# Nanobody variants against a 2Fe-2S ferredoxin

Target, a 2Fe-2S ferredoxin from Alphaproteobacteria: MIHLRPHHLLCLLTYVGKGYSPDFVQNYDRIAGRMSEGEEIEIVDGPDDICAPLLTEDGAHCHGDSVGARDALAARDAGAWLGLEITVGVRLTLNATRLSQLRAGFASGHVRIACQGCDWADLCTDVAQGGFAGVRLTGAL

Starting nanobody (VHH): DVQLQASGGGSVQAGGSLRLSCVASQNIDDFIYMGWYRQVPGSQRERVALIANELIRYAGSVEGRFTISRDNAKNSIYLQMNNLKPEDSAVYYCRAFLRSSYWGQGTQVTVSS

This is the structural model for those sequences.
Amino acid sequence: MIHLRPHHLLCLLTYVGKGYSPDFVQNYDRIAGRMSEGEEIEIVDGPDDICAPLLTEDGAHCHGDSVGARDALAARDAGAWLGLEITVGVRLTLNATRLSQLRAGFASGHVRIACQGCDWADLCTDVAQGGFAGVRLTGAL
Amino acid sequence: DVQLQASGGGSVQAGGSLRLSCVASQNIDDFIYMGWYRQVPGSQRERVALIANELIRYAGSVEGRFTISRDNAKNSIYLQMNNLKPEDSAVYYCRAFLRSSYWGQGTQVTVSS
Repeated sequence: MIHLRPHHLLCLLTYVGKGYSPDFVQNYDRIAGRMSEGEEIEIVDGPDDICAPLLTEDGAHCHGDSVGARDALAARDAGAWLGLEITVGVRLTLNATRLSQLRAGFASGHVRIACQGCDWADLCTDVAQGGFAGVRLTGAL
Repeated sequence: DVQLQASGGGSVQAGGSLRLSCVASQNIDDFIYMGWYRQVPGSQRERVALIANELIRYAGSVEGRFTISRDNAKNSIYLQMNNLKPEDSAVYYCRAFLRSSYWGQGTQVTVSS
């Protein structure tokens, strides 16, 4: 079971192997691989499995107030786009169909309100505009 | 703390070329991405070019005329600007993102017709 906060559903769409540290990237690659093999996700409201390497560093920011607002926007937008309820405790799988739908909504801007003011946003936009070349998350069949 | 120093701006006639440089205070492989932005007074900063390993993207208005590159040994990125137009006149800033965004102080580019 992968524990994932809602706005990381969006971040994973454009993940190309860049991150805050080598340990963060190694963990992110592992999670992306498990999701690509069809492992189920449980939605959480706190630091998640992607954040785990940051929880041991000075100045860990996975508990910031603005992160909760991004989660709420991501859950609303992804939920509406997929026709699913995305709330804490919900379990889902990102199969190839759902992943393709989310990427289409991301590229069009319909599921990206949570990305406003995020320093990652320019990279994520460029990955999406490049057709998601080099992304590490693939869909299970 | 990361420091970025941008240089290479100046005045040129339309059709001319300039090469901007941005030197970082640390290894540029550490950054998630780096890029060049530009700003005219009264407007928001506009992304011009972005580089993240093999991913390179340009604003549509400069594609084919501008080239971003990096030199890891010098902790530097560059923007080669060819066939400059008056609308390219702006202050150019370099950006690096890791845990926060870091900005250079900017270098003025002025293109006269």

The site combines an acidic stretch of the target, running from Asp119 into a helix bearing Trp120, Asp122, Leu123 and Asp126, with a loop carrying Lys18 and Tyr20. In the starting design, CDR1 spans both regions, CDR2 touches the helix and target Lys18, and CDR3 reaches target Tyr20, Glu57 and the acidic stretch. The nanobody's framework residues Tyr37 and Arg47 also engage the helix.

All structures and binding outcomes here are computational predictions, not measurements. Residues are numbered sequentially along each chain, not by an antibody scheme, and mutations are always in the nanobody.

## 1. Arg57 to Lys

Changing Arg57 to Lys in CDR2 gives a predicted loss against the starting design. Arginine packs against target Asp126 and Gln129, whereas the lysine variant cannot be placed confidently. The charge is unchanged, so arginine's broad, flat end may be what suits this part of the helix. Arg57 stays.

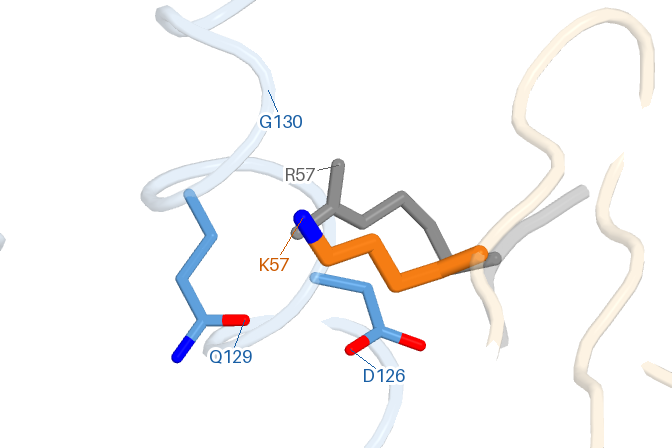
Arg57 to Lys near target Asp126 and Gln129, with the old side chain gray, the new one orange and target residues blue. Throughout, dashed lines are the polar contacts of just the one model drawn; the description keeps to bonds found in a majority of the models.

## 2. Phe97 to Leu, Arg99 to Phe

Two CDR3 mutations, Phe97 to Leu and Arg99 to Phe, together outperform the starting design in silico. Leu97 keeps the packing against target Asp119 and Trp120. Phe99 gives up arginine's salt bridge to target Glu57 but still meets target Tyr20, plausibly a good partner for an aromatic ring. Elsewhere, Asp29 gains a backbone hydrogen bond to target Lys18, while Ser101 loses its bond to target Asp119. Neither mutation can be credited alone, and both carry forward.

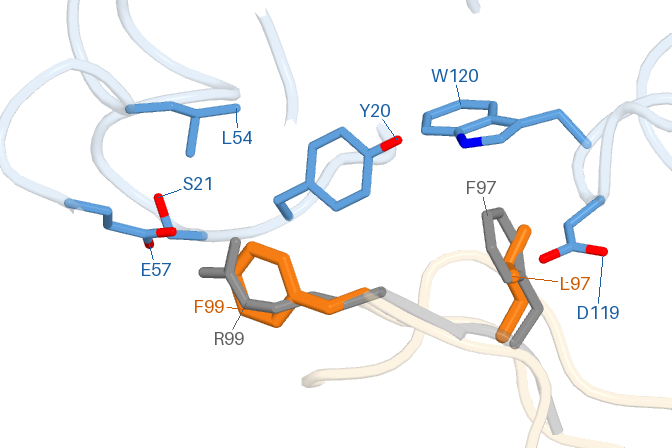
Phe97 to Leu and Arg99 to Phe, with target Tyr20, Glu57, Asp119 and Trp120.

## 3. Arg57 to Asn, Phe99 to Tyr

Pairing Arg57 to Asn with Phe99 to Tyr is expected to reduce affinity relative to the best design so far. No reliable pose emerges. Asparagine may be too short to cover target Asp126 and Gln129, and tyrosine adds a polar hydroxyl to the ring beside target Tyr20. Either could be responsible, and neither is kept.

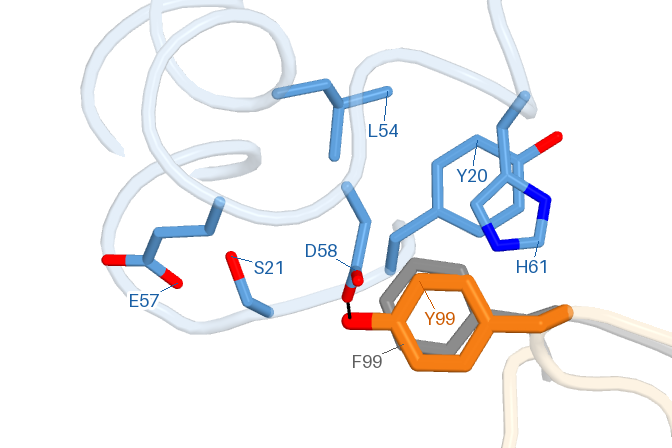
Phe99 to Tyr near target Tyr20, Leu54 and Glu57.

## 4. Phe99 to Ala, Ser100 to Lys

With Phe99 to Ala and Ser100 to Lys in CDR3, the variant underperforms in silico. Alanine only grazes target Tyr20, where the ring packed. Lys100, like the serine, hardly reaches target Asp119, so its charge finds no steady partner. Lost packing is the likelier cause, though it is not isolated. Both mutations are dropped.

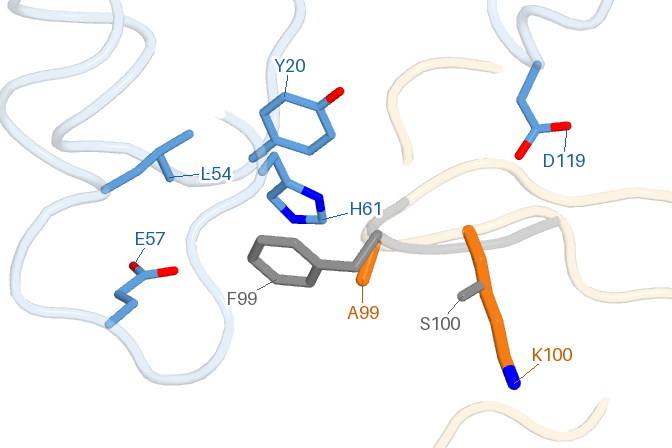
Phe99 to Ala and Ser100 to Lys, with target Tyr20, Glu57 and Asp119.

## 5. Ala52 to Thr, Ile56 to Thr, Arg57 to Phe

Three CDR2 mutations, Ala52 to Thr, Ile56 to Thr and Arg57 to Phe, bring a predicted gain. Thr52 packs against target Leu123, which alanine scarcely reached. Phe57 keeps the contact with target Asp126 and exchanges Gln129 for the nonpolar Val127. Position 56 has no consistent contact either way, while the unchanged Leu55 now meets target Val16. Fuller coverage of hydrophobic surface may explain the result, and all three join the best design so far.

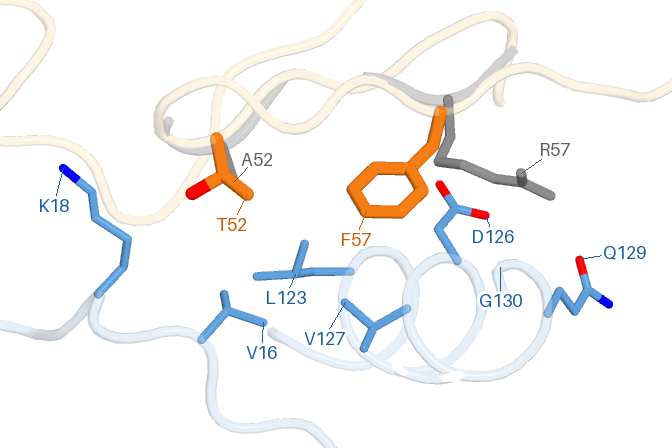
Ala52 to Thr and Arg57 to Phe, with target Val16, Leu123, Asp126 and Val127.

## 6. Leu98 to Asn

Leu98 to Asn in CDR3 produces a large predicted loss. Leucine rests against target Tyr20, and with asparagine the complex has no dependable pose. The two side chains are similar in size, which suggests that the target's ring favors a nonpolar neighbor over an amide. Leu98 is retained.

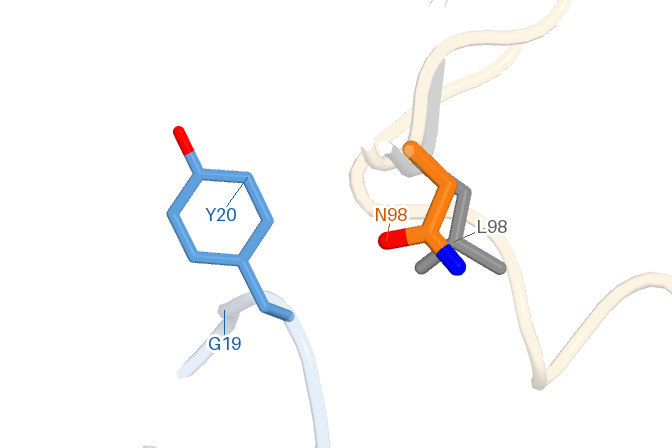
Leu98 to Asn beside target Gly19 and Tyr20.

## 7. Phe57 to Lys

Phe57 to Lys is expected to reduce affinity sharply. The ring lay against target Asp126 and Val127, and the lysine variant again lacks a confident placement. Lysine has now underperformed both arginine and phenylalanine here, so a broad packing surface seems to matter more than a charge complementing the aspartate. Phe57 remains.

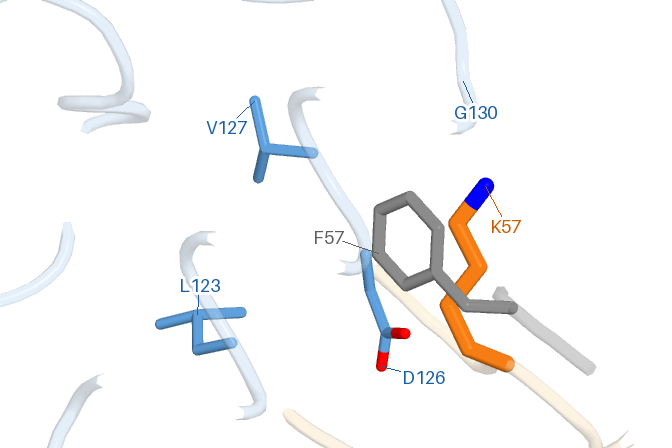
Phe57 to Lys near target Leu123, Asp126 and Val127.

## 8. Ile28 to Val

Ile28 to Val, in CDR1, outperforms the best design so far in silico. Neither side chain makes steady contact with the target, so direct contacts do not explain this. Asn53 in CDR2 does gain a hydrogen bond to the backbone of target Val16, possibly through a small shift in how the loops sit. Val28 carries forward.

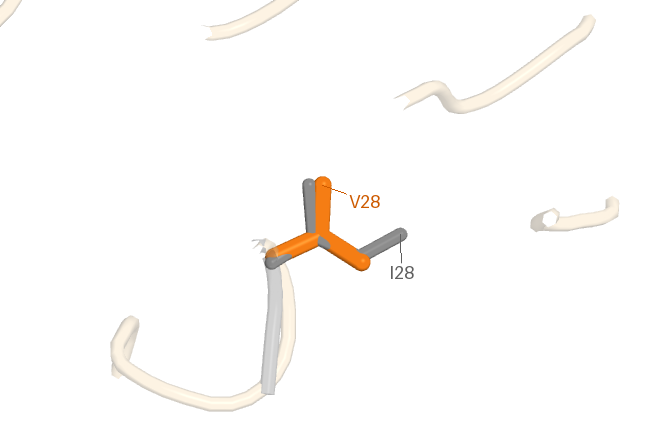
Ile28 to Val, with no target residue close enough to be drawn.

## 9. Tyr33 to Trp, Leu98 to Phe

Combining Tyr33 to Trp in CDR1 with Leu98 to Phe in CDR3 gives a large predicted loss. Tyr33 hydrogen-bonds to the backbone of target Asp119 and packs on target Leu123, while Leu98 meets target Tyr20. The variant's pose is uncertain. Tryptophan lacks the hydroxyl, and either larger side chain might crowd the interface. Both are discarded.

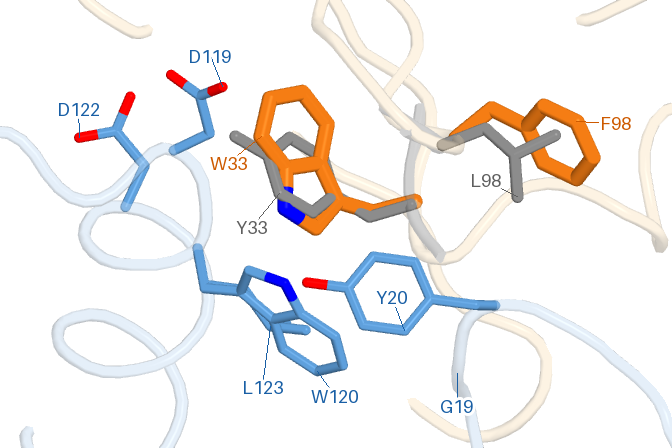
Tyr33 to Trp and Leu98 to Phe, laid onto the earlier design's pose, with target Tyr20, Asp119 and Leu123.

## 10. Tyr33 to Val, Leu98 to Met, Phe99 to Arg

The variant with Tyr33 to Val, Leu98 to Met and Phe99 to Arg underperforms by a wide margin in silico. It yields no trustworthy pose. Valine cannot supply tyrosine's hydrogen bond to target Asp119, and both CDR3 residues packing on target Tyr20 are replaced at once. Arg99 was compatible with the starting pose, so it is unlikely to be the whole explanation. None is kept.

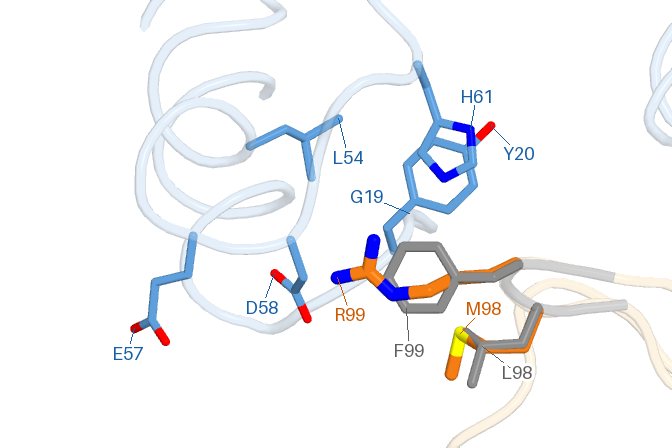
Leu98 to Met and Phe99 to Arg near target Tyr20, Leu54 and Glu57.

## 11. Asp29 to Glu, Phe31 to Tyr, Leu97 to Ile

Together, Asp29 to Glu, Phe31 to Tyr and Leu97 to Ile are expected to reduce affinity greatly. Asp29 and Phe31 in CDR1 bond to target Lys18 through their backbones, and Leu97 packs against target Asp119 and Trp120. The variant has no convincing pose, leaving the cause unclear. Even these conservative swaps might reshape CDR1 or, through isoleucine's earlier branch, spoil the CDR3 fit. All are dropped.

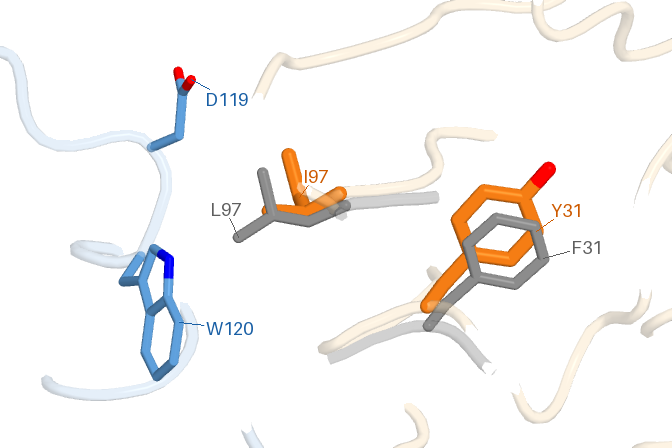
Phe31 to Tyr and Leu97 to Ile, with target Asp119 and Trp120.

## 12. Phe31 to Met, Tyr33 to Phe, Leu97 to Val

A large predicted loss follows from Phe31 to Met, Tyr33 to Phe and Leu97 to Val. Met31 loses the backbone bond to target Lys18. Phe33 packs on target Trp120 and Leu123 but, lacking the hydroxyl, no longer bonds to target Asp119. The shorter Val97 still touches that aspartate but loses target Trp120.

The neighbors also rearrange. Ile32 moves from target Tyr20 to Lys18, Leu50 leaves target Leu123, and Arg95 trades its salt bridge with target Asp119 for a bond to that residue's backbone. A new salt bridge from Asp29 to target Lys18 apparently does not compensate. The best design so far stands.

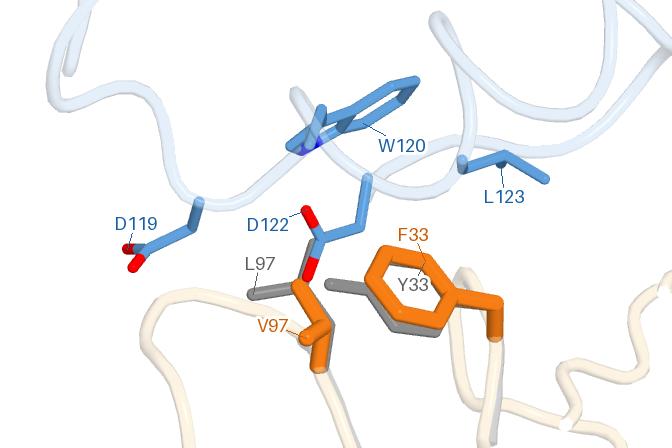
Tyr33 to Phe and Leu97 to Val, with target Asp119, Trp120 and Leu123.

## 13. Phe31 to Tyr, Asn53 to Trp, Leu98 to Trp

Phe31 to Tyr, Asn53 to Trp and Leu98 to Trp jointly underperform in silico, and heavily so. Before the change, Phe31 bonds to target Lys18, Asn53 packs on that lysine and bonds to the backbone of target Val16, and Leu98 meets target Tyr20. Afterward, no pose is well defined. Added bulk along this one target loop may prevent a close approach. None carries forward.

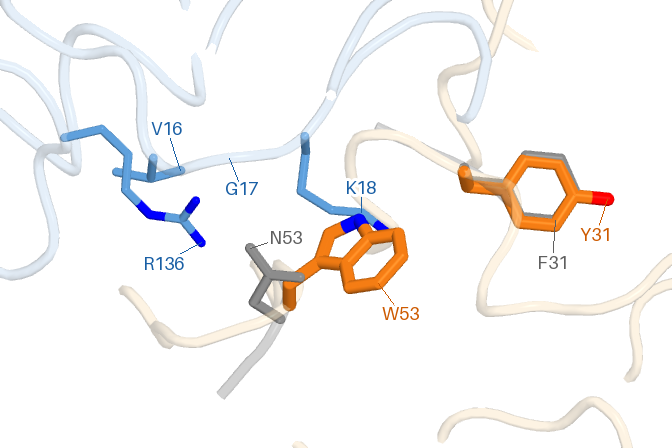
Phe31 to Tyr and Asn53 to Trp, laid onto the earlier design's pose, with target Val16, Gly17 and Lys18.

## 14. Asp30 to His, Tyr33 to Trp

In CDR1, Asp30 to His with Tyr33 to Trp leads to a steep predicted loss. The variant cannot be positioned with confidence. Asp30 only brushes target Gly19, so suspicion falls on replacing Tyr33, with its hydrogen bond to target Asp119 and packing on Leu123. Every variant lacking this tyrosine has underperformed badly, though always with other mutations present. Both original residues stay.

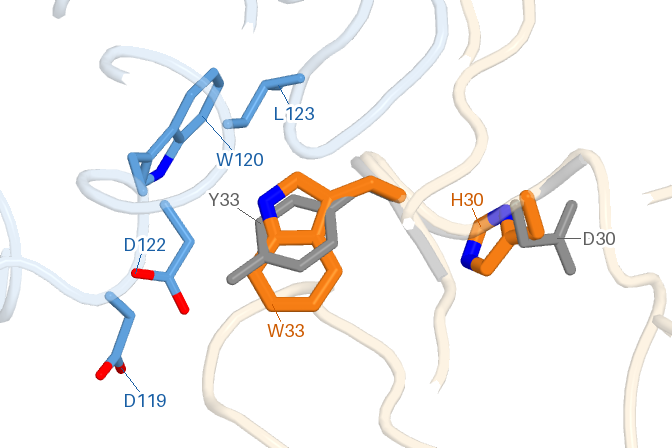
Asp30 to His and Tyr33 to Trp, laid onto the earlier design's pose, with target Asp119, Trp120 and Leu123.

## 15. Arg95 to Lys, Ser101 to Thr

Arg95 to Lys and Ser101 to Thr, both in CDR3, are expected to enhance affinity. Arginine forms salt bridges with target Asp119 and Asp122, while lysine keeps only the latter. Thr101, like the serine, makes only glancing contact with target Asp119. These contacts do not account for the gain, and the two mutations are kept together.

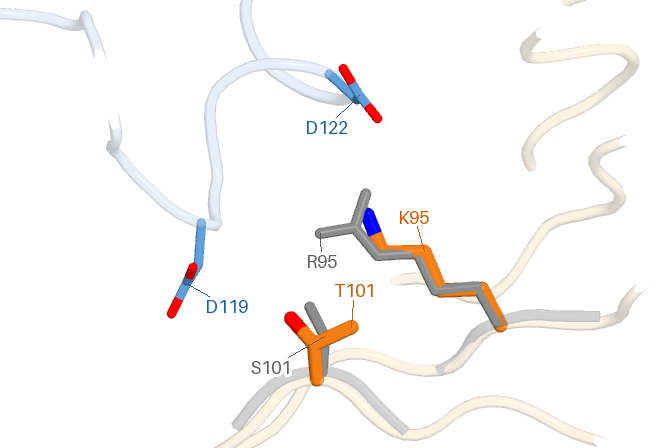
Arg95 to Lys and Ser101 to Thr beside target Asp119 and Asp122.

## The resulting design

Variant 15 is the best overall, with a confidently modelled interface and a large predicted gain over the start. It carries Val28, Thr52, Thr56, Phe57, Lys95, Leu97, Phe99 and Thr101.

Final sequence: DVQLQASGGGSVQAGGSLRLSCVASQNVDDFIYMGWYRQVPGSQRERVALITNELTFYAGSVEGRFTISRDNAKNSIYLQMNNLKPEDSAVYYCKALLFSTYWGQGTQVTVSS

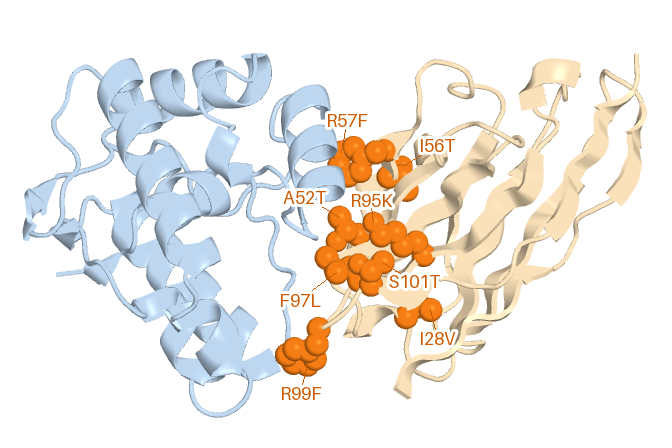
The whole final complex, with the target pale blue, the nanobody pale orange and side chains that differ from the start as orange spheres.

## What this target wants

The predictions favor positive charge facing the acidic helix, with Lys95 paired to target Asp122 and Arg47 to target Asp122 and Asp126. They also favor Tyr33, which bonds to the backbone of target Asp119 while covering target Leu123. Arg47, Tyr37, Ile32 and Leu50 contribute contacts but were never varied.

Around this polar center, the preference is for fitted, largely nonpolar packing: Phe57 at target Asp126 and Val127, Thr52 at target Leu123, Leu97 at target Trp120, and Leu98 and Phe99 at target Tyr20. The target loop at Val16 and Lys18 is held by hydrogen bonds from the compact Asn53 and the backbones of Asp29 and Phe31.

Single mutations argue most clearly against lysine at 57 and asparagine at 98. Combined mutations also caution against replacing Phe31 or Tyr33, adding bulk at 53 or 98, using valine or isoleucine at 97, or shrinking 99 to alanine.